# Reshaping a minibinder's interface with a haloarchaeal PIN domain

The starting design was a 76-residue minibinder, modelled against a PIN domain-containing protein from Halobacteria. All structures and binding outcomes described here came from computation, and none was measured.

Target sequence: MVILDTQYLGALADQDEQARAKAGELRDSSAPLRVPTAVVWEAYTGVGNVASAEDADALRGLYERLVAARSPLDMTPEVARRAGELNGAHMRSDTRATLDGADSVVAAHGLLLNEAVLSNDSDFQDVDGLAVVTY

Starting binder: SNKFLSPKERYEDSVRLAKKAIKKASKDDTEEGKKAEKSLKKLLSDLKEAYENGDEQKIYDLDAQLFIDHFKDYLQ

Here is the predicted structure of the unmutated complex.
């Protein structure tokens, strides 16, 4: 089981070759993939921030397909509590990255489920006990 | 509003888009275009097989693959 982060989805949208190769690996291994609804929120924030209606429509179409193929992870009260505490702890830390946007929720999913997060965002590597897969 | 499509609706839309992408790739006289046309034709064949077998998750997976691999070059 691997949890997809917004950084990875954005890399697929940019046709990053390493991200596409990783998608091929995951597809060939039939790895179960999960998409947090917080990541959907963040990805669609990106769709709303695109000035060109044509480019926004293309990006929306891609994200719709990526989300439709995956099991959703909803932000339950338990996830929200864990994510909030994690986010606050990182905000106070002198040495750990802040978990901006959806990051604290994604990390909370990974910790609660004991599942890896797929992302090249190095901020996840500061989260104690979280398994991170890069590409 | 955008709603998630049923497996049948997803299949029909994915087949339509794959056929359009094949036509566009066939006009791309480069090695990239030739590779894309071959990949898209295999995707189309795999979609039909998944639909005939009732493999609903495979239909969604193949649809996502179509977009991951080809959307910027042949689906925009």
């Amino acid at each position: 089981m691997v949890i997809l982060d917004t950084q990875y989805l954005g890399a697929l949208a940019d046709q990053d070759e390493q991200a596409r190769a990783k998608a091929g690996e995951l597809r060939d291994s039939s790895a179960p993939l999960r998409v947090p609804t917080a990541v959907v929120w963040e990805a669609y924030t990106g769709v709303g921030n695109v000035a060109s209606a044509e480019d926004a429509d293309a990006l929306r179409g891609l994200y719709e397909r990526l989300v439709a193929a995956r099991s959703p992870l909803d932000m339950t009260p338990e996830v929200a509590r864990r994510a909030g505490e994690l986010n606050g702890a990182h905000m106070r830390s002198d040495t750990r990255a802040t978990l901006d946007g959806a990051d604290s929720v994604v990390a909370a999913h990974g910790l609660l489920l004991n599942e890896a997060v797929l992302s090249n965002d190095s901020d996840f590597q500061d989260v104690d006990g979280l398994a991170v897969v890069t590409y | 509003s955008n709603k998630f499509l049923s497996p049948k609706e997803r299949y029909e839309d994915s087949v339509r888009l794959a056929k359009k992408a094949i036509k566009k790739a066939s006009k791309d006289d480069t090695e990239e275009g030739k590779k894309a046309e071959k990949s898209l034709k295999k995707l189309l064949s795999d979609l039909k097989e998944a639909y005939e077998n009732g493999d609903e998750q495979k239909i969604y997976d193949l649809d996502a693959q179509l977009f991951i691999d080809h959307f910027k070059d042949y689906l925009q």

The binder rested mainly on its third helix. Its Phe67, Ile68 and Phe71 lay against a largely nonpolar target surface that included Leu12, Ala13, Ala58, Leu62 and Leu66. Its Asp13, in the first helix, and Asp63, in the third, formed salt bridges with target Arg65, while its Gln65 hydrogen-bonded to target Arg27. Near the binder's N-terminus, Phe4 touched target Ala68.

Each candidate was made from the best design so far, called the reference, and compared with it.

## Around target Arg65 and Ala68

The first candidate changed binder Asn2 to Arg and Phe67 to Met. The pair was expected to leave affinity for the target intact. Phe67 had rested on target Gly61, Leu62 and Arg65, whereas methionine kept only Arg65. The new Arg2, at a previously unengaged loop position, sat near the like charge of target Arg60. A flexible nonpolar side chain seemed an adequate substitute for the ring, at least in this pairing. The starting design remained the reference.

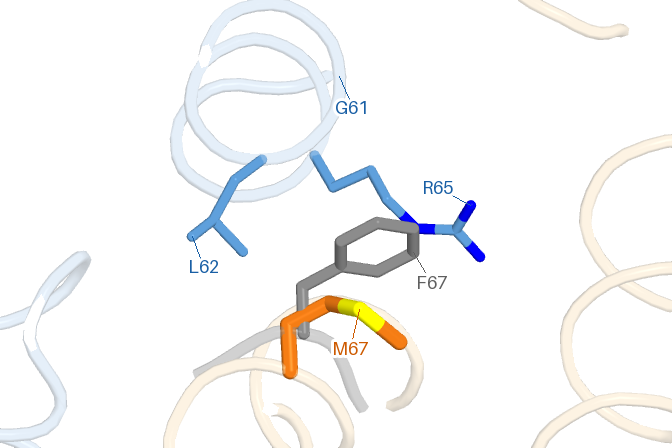
Binder Phe67 to Met beside target Gly61, Leu62 and Arg65, with the old side chain in gray, the new one in orange and target residues in blue. Throughout, dashed lines are the polar contacts of just the one model drawn; the text follows the consensus of the predictions, so the two can differ.

With binder Leu17 changed to Met, the predicted hold on the target stayed about the same. Both side chains, in the first helix, only grazed target Arg65, so this conservative exchange probably had little to alter. It was not kept.

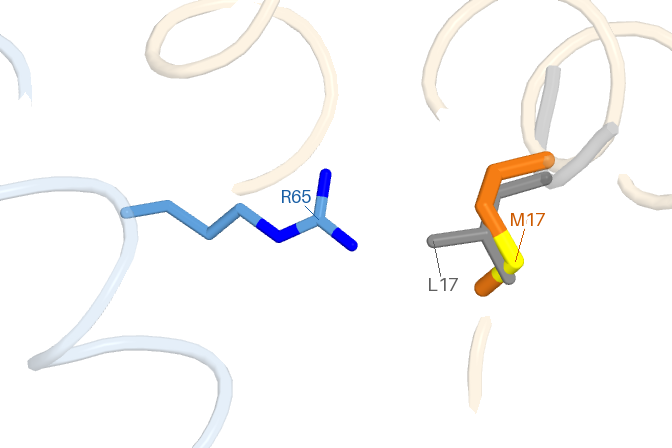
Binder Leu17 to Met, with target Arg65.

Next came binder Phe67 to Asn. Predicted affinity worsened sharply. The complex could no longer be modelled with confidence, so the asparagine's contacts were unknown. Since methionine had been tolerated, the likely problem was putting a short, polar amide where target Leu62 and the hydrocarbon stem of Arg65 called for nonpolar cover.

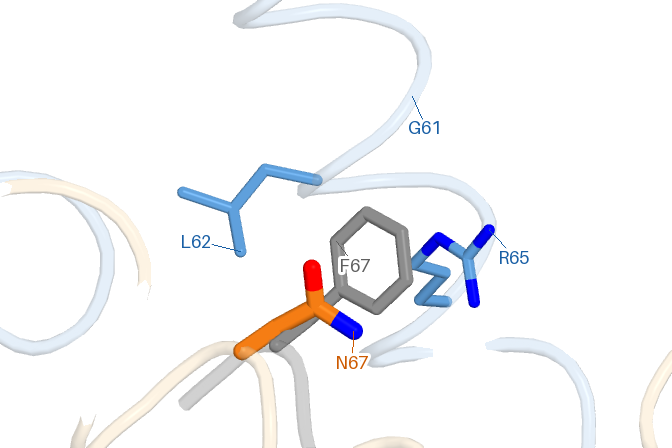
Binder Phe67 to Asn, with target Gly61, Leu62 and Arg65.

The binder with Phe4 changed to Tyr was predicted to bind more avidly than the reference. Phenylalanine had touched target Ala68, but tyrosine found no lasting partner, and binder Asp69 lost a backbone hydrogen bond to target Arg20. The contacts did not explain the gain. This candidate became the reference.

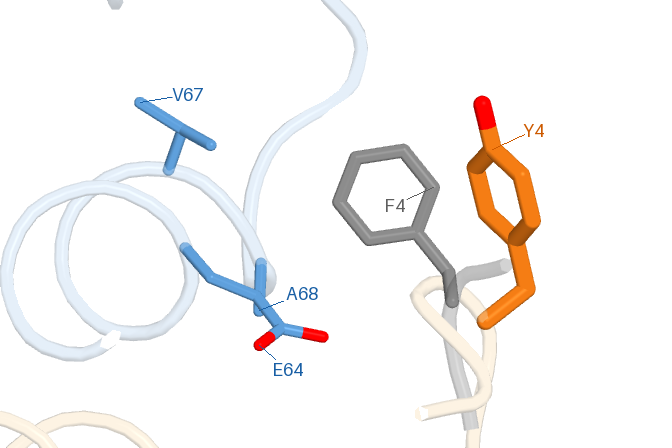
Binder Phe4 to Tyr, with target Glu64, Val67 and Ala68.

## Along the third helix

The following candidate combined binder Gln57 to Met, Tyr60 to Asn and Lys72 to Ile. Its computed affinity was far lower than the reference's, and no reliable binding arrangement emerged. Gln57 had only brushed target Arg70, but Tyr60 had covered target Ala69, and Lys72 had lain against target Gln15 while hydrogen-bonding to the backbone of Ala13. Losing the ring or the hydrogen-bond donor could have mattered, though no single mutation could be blamed.

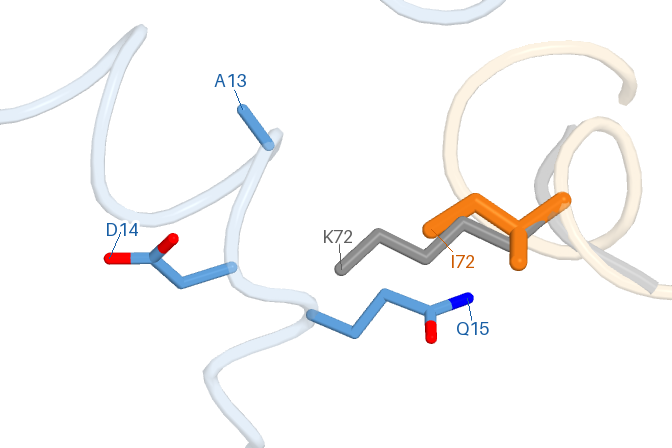
Binder Lys72 to Ile, overlaid on the earlier design's pose, with target Ala13, Asp14 and Gln15.

Changing binder Ile68 to Val was expected to lower affinity greatly. Isoleucine had pressed against target Leu12, Arg20 and Leu66, which valine, one carbon smaller, hardly reached. Binder Asp69 also lost its salt bridge with target Arg20, and new contacts around target Glu64 and Ala68 apparently did not compensate. In this reference, valine seemed too short to fill the site.

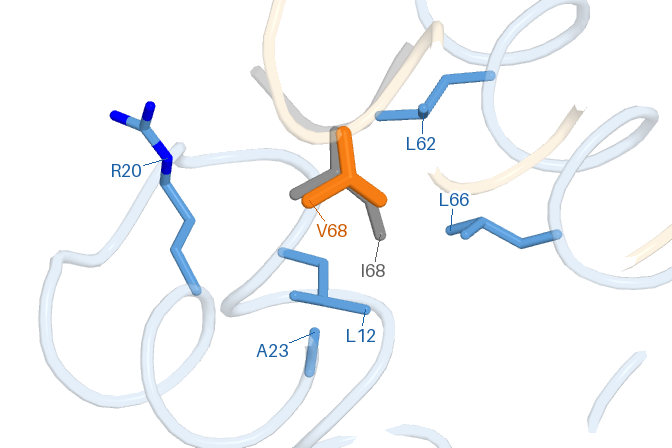
Binder Ile68 to Val, with target Leu12, Arg20, Ala23, Leu62 and Leu66.

With binder Asn2 changed to Gln and Phe71 to Leu, the modelled hold loosened considerably. Position 2 only skimmed target Glu64 either way. Phe71 had spanned target Ala13, Gln15, Ala58 and Leu62, while leucine reached just Leu62. The reduced coverage was the likelier cause here, although the mutations were not separated.

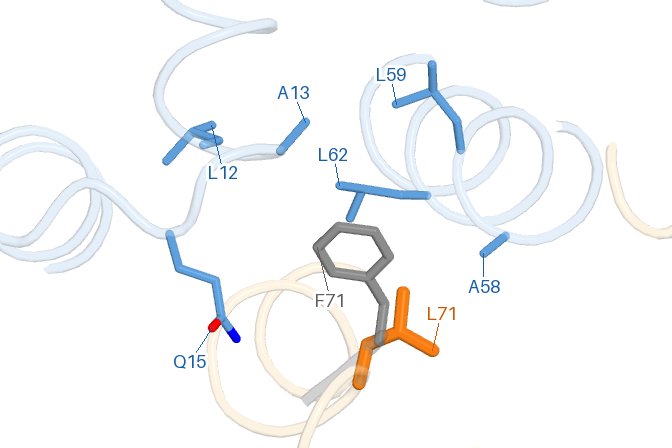
Binder Phe71 to Leu, with target Leu12, Ala13, Gln15, Ala58, Leu59 and Leu62.

Binder Lys58 to Arg and Asp61 to Trp were then introduced together. Predicted affinity improved. Asp61 had merely leaned on target Arg27. Tryptophan spread across target Ala23, Leu26, Arg27 and Leu33 and hydrogen-bonded to the backbone of Ala31. Such a site suits an indole ring, which offers a broad nonpolar face with a hydrogen-bond donor on its edge.

Arg58 kept the lysine's hydrogen bond to the backbone of target Arg27, lay against that residue despite their shared charge, and added a salt bridge with target Asp28. Binder Asp55 and Gln57 also engaged the target loop at Ser30. Either mutation could have contributed, and both were carried forward.

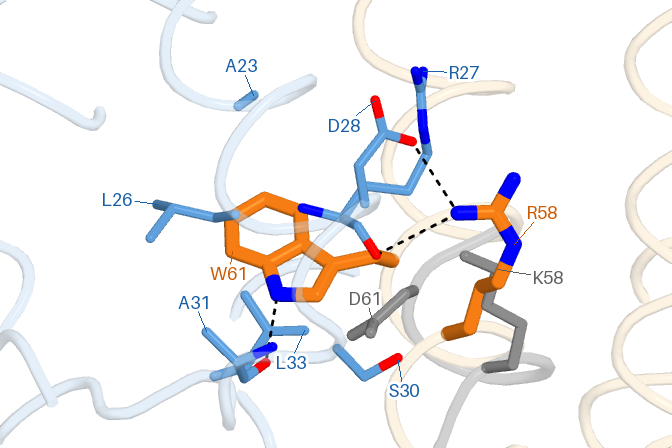
Binder Asp61 to Trp and Lys58 to Arg, with target Ala23, Leu26, Arg27, Asp28, Ser30, Ala31 and Leu33.

A binder with Gln65 changed to Met and Phe71 to Leu was predicted to bind far less avidly than this new reference. Its position on the target was uncertain. Gln65 had rested on target Arg27 and hydrogen-bonded to it, a polar role that methionine fills poorly, and Phe71 had covered target Ala13, Ala58 and Leu62. Either change might have been responsible.

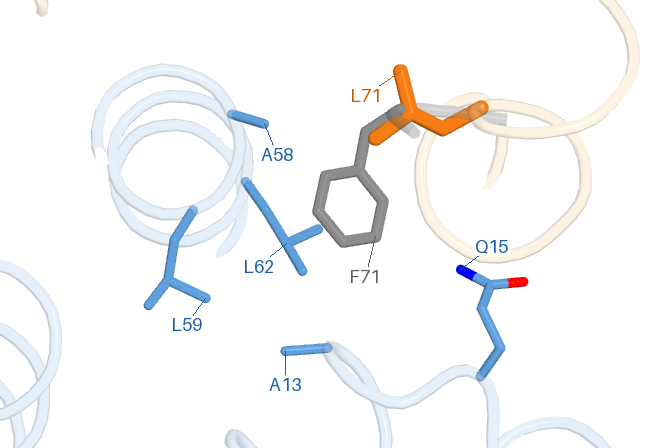
Binder Phe71 to Leu, with target Ala13, Gln15, Ala58, Leu59 and Leu62.

## The target's arginines and the binder's N-terminal region

Another candidate paired binder Arg10 to Lys with Asp63 to Ala. Its affinity appeared far lower in the prediction, which gave no trustworthy complex. Arg10 had sat near the like charge of target Arg65, and lysine preserved that charge. Alanine, however, removed the carboxylate through which Asp63 formed a salt bridge with the same arginine. That loss was the more plausible cause, though it was not tested alone.

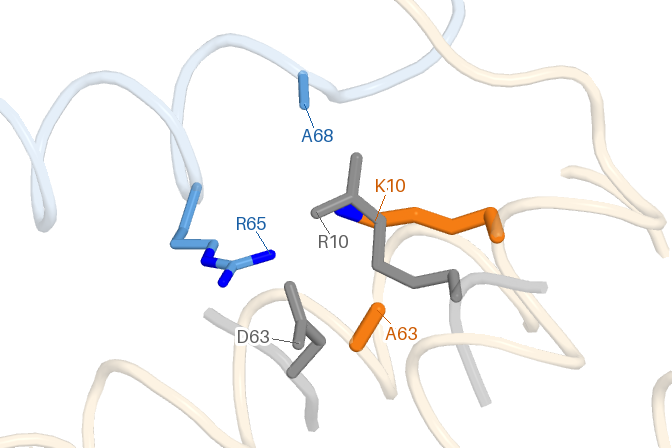
Binder Arg10 to Lys and Asp63 to Ala, with target Arg65 and Ala68.

Binder Gln65 to Ile, on its own, was expected to lower affinity severely. The binder again had no dependable placement. Like methionine, isoleucine lacked the amide that had hydrogen-bonded to target Arg27. The two results suggested that this arginine needed a polar partner here, and that the methionine could have sufficed to explain the earlier loss.

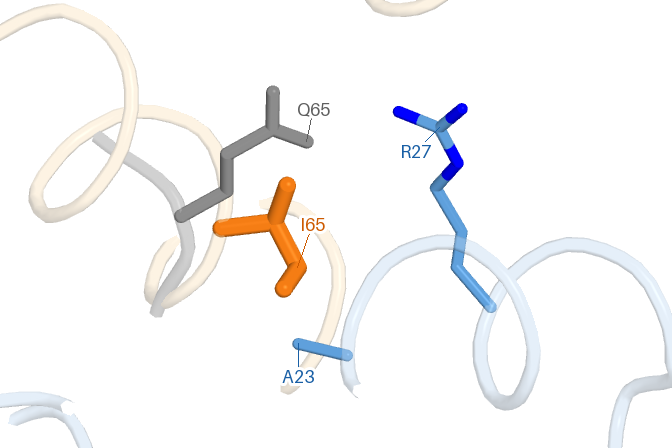
Binder Gln65 to Ile, with target Ala23 and Arg27.

When binder Leu5 was changed to Met, the predicted hold loosened drastically. This loop residue had made no consistent contact with the target, and the candidate could not be placed reliably, so contacts offered no explanation. Leucine may have helped to shape the binder's own N-terminal loop.

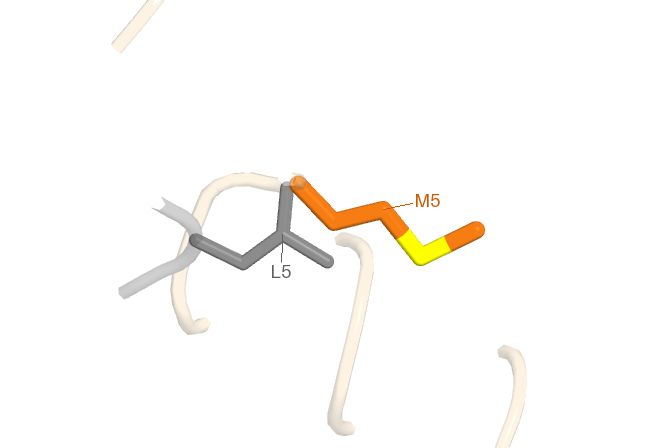
Binder Leu5 to Met, with no target residue near enough to be drawn.

Binder Asp69 to Glu followed. Computed affinity worsened greatly, and the binding geometry was left unresolved. Asp69 had formed a salt bridge with target Arg20 and a backbone hydrogen bond with target Gln15. Glutamate kept the charge but added a methylene group, so the site probably depended on where the carboxylate sat as well as on its charge.

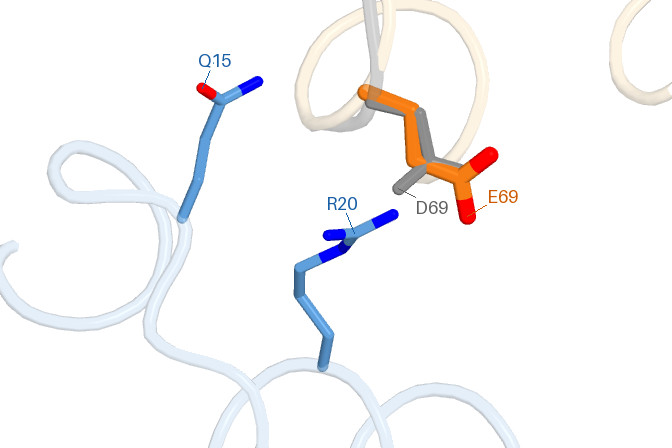
Binder Asp69 to Glu, overlaid on the earlier design's pose, with target Gln15 and Arg20.

The binder with Arg10 changed to Phe was predicted to bind more avidly than the reference. Arginine had placed a positive charge beside target Arg65, whereas the neutral ring settled against that residue and target Ala69. Relief of repulsion, added packing or both could have accounted for the gain. Binder Gln76 also picked up a hydrogen bond to the backbone of target Glu54, while some contacts along the third helix lapsed. This became the reference.

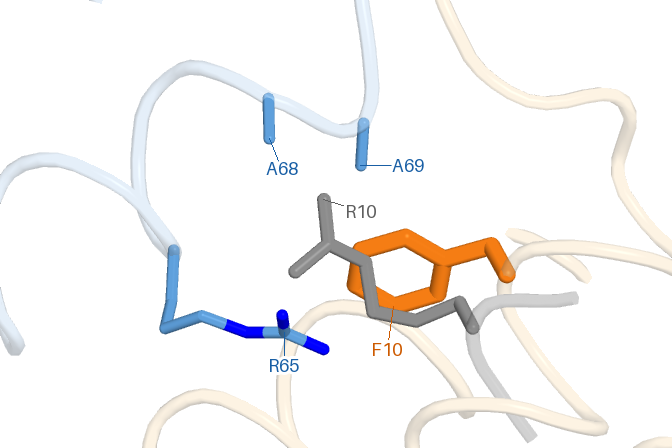
Binder Arg10 to Phe, with target Arg65, Ala68 and Ala69.

For binder Tyr4 to Asn, the modelled affinity seemed about the same as the reference's. Tyrosine had by then come to rest on target Ser71, and asparagine made no persistent contact. An aromatic ring therefore appeared dispensable at this position. The reference kept Tyr4.

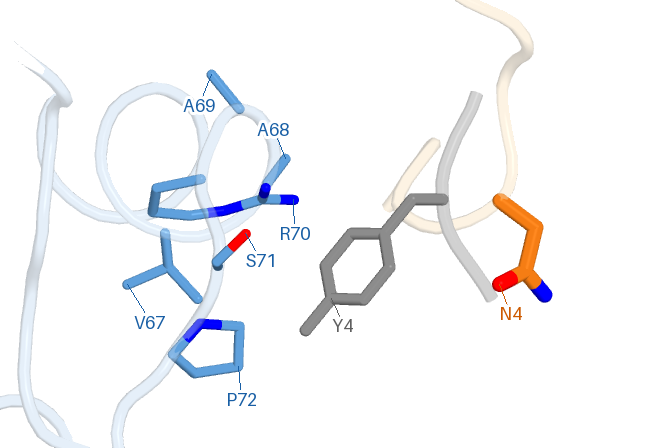
Binder Tyr4 to Asn, with the target stretch from Val67 to Pro72.

## The nonpolar surfaces and the adjoining loops

One candidate joined binder Phe10 to Ala, Ile68 to Val and Phe71 to Leu. The combination was expected to raise affinity. Ala10 gave up the ring's packing and only grazed target Arg65. Val68 retained all of isoleucine's current partners, namely target Leu12, Arg20 and Leu62 and a backbone hydrogen bond with Gln15. Leu71 touched target Ala58 and Leu62, where Phe71 had been reaching only Ala58. Meanwhile, binder Leu5 moved against target Ala68 and made a backbone-to-backbone hydrogen bond with it, and binder Tyr4 met target Ala69.

Val68 and Leu71 had each appeared in much poorer candidates, so their value evidently depended on context. With Trp61 in place, shrinking these side chains together may have let the binder settle differently. No mutation could be credited individually, and all three entered the reference.

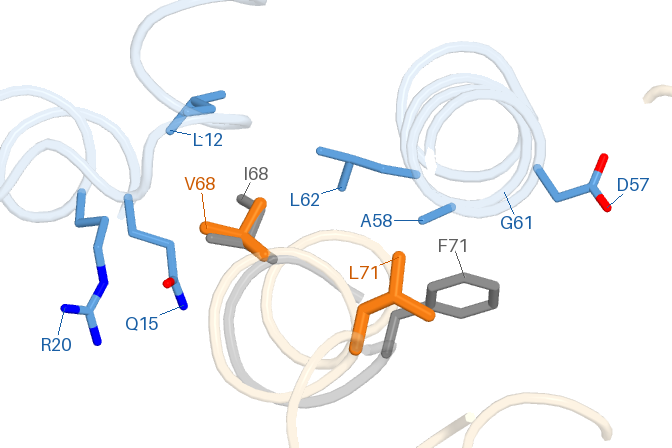
Binder Ile68 to Val and Phe71 to Leu, with target Leu12, Gln15, Arg20, Asp57, Ala58, Gly61 and Leu62.

With binder Asn2 changed to Phe, Tyr4 to Phe and Trp61 to Asp, the predicted hold loosened greatly. The binder shifted on the target. The previously idle position 2 now nestled among target Val35, Thr37, Val40, Val67 and Pro72, and Phe4 lay on target Glu64 instead of Ala69 and Arg70. Asp61 formed a salt bridge with target Arg70 but gave up the tryptophan's whole site, and binder Leu5 and Asp55 lost their contacts. Removing Trp61 was a likely cause, though not an isolated one. Extensive new packing had not made a better candidate.

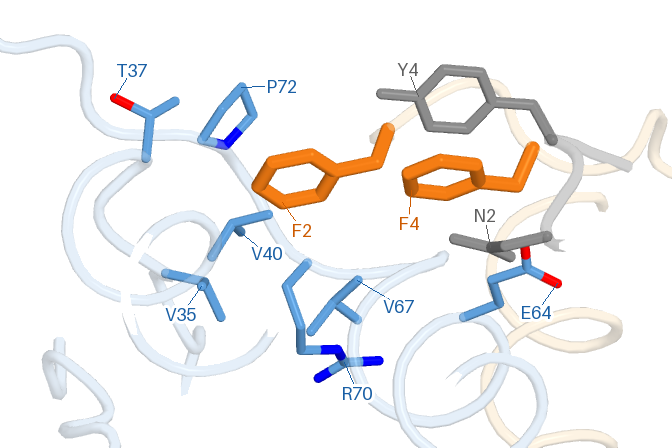
Binder Asn2 to Phe and Tyr4 to Phe, with the old binder overlaid on the new pose, beside target Val35, Thr37, Val40, Glu64, Val67, Arg70 and Pro72.

## The resulting design

The best design carried Phe4 to Tyr, Arg10 to Ala, Lys58 to Arg, Asp61 to Trp, Ile68 to Val and Phe71 to Leu. It was predicted to bind far better than the starting design, with a confidently modelled interface.

Final binder: SNKYLSPKEAYEDSVRLAKKAIKKASKDDTEEGKKAEKSLKKLLSDLKEAYENGDEQRIYWLDAQLFVDHLKDYLQ

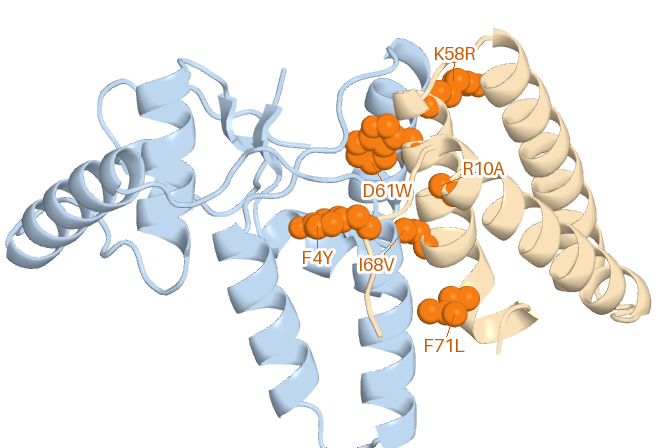
The whole final complex, with the target in pale blue, the binder in pale orange and side chains that differ from the start as orange spheres.

## What the target favored

The predictions favored an interface carried by the binder's third helix. Trp61 filled the site between target Ala23 and Leu33, alongside Arg58, which paired with target Asp28. Positions 67, 68 and 71 suited nonpolar side chains over the surface around target Leu12, Ala58, Leu62 and Arg65. Their best sizes depended on context, with Val68 and Leu71 favored only when introduced together with Ala10.

The target's arginines favored polar or acidic binder partners: Asp13 and Asp63 for Arg65, Gln65 for Arg27, and Asp69 for Arg20. Neutral side chains did better than arginine at binder position 10. In the N-terminal loop, position 4 accepted tyrosine or asparagine, while Leu5 was best retained.

The predictions argued against a short polar residue at binder position 67, a nonpolar one at 65, a longer acid at 69 and shortening Ile68 by itself. They also disfavored the combinations that removed Asp63, Trp61, or Tyr60 and Lys72.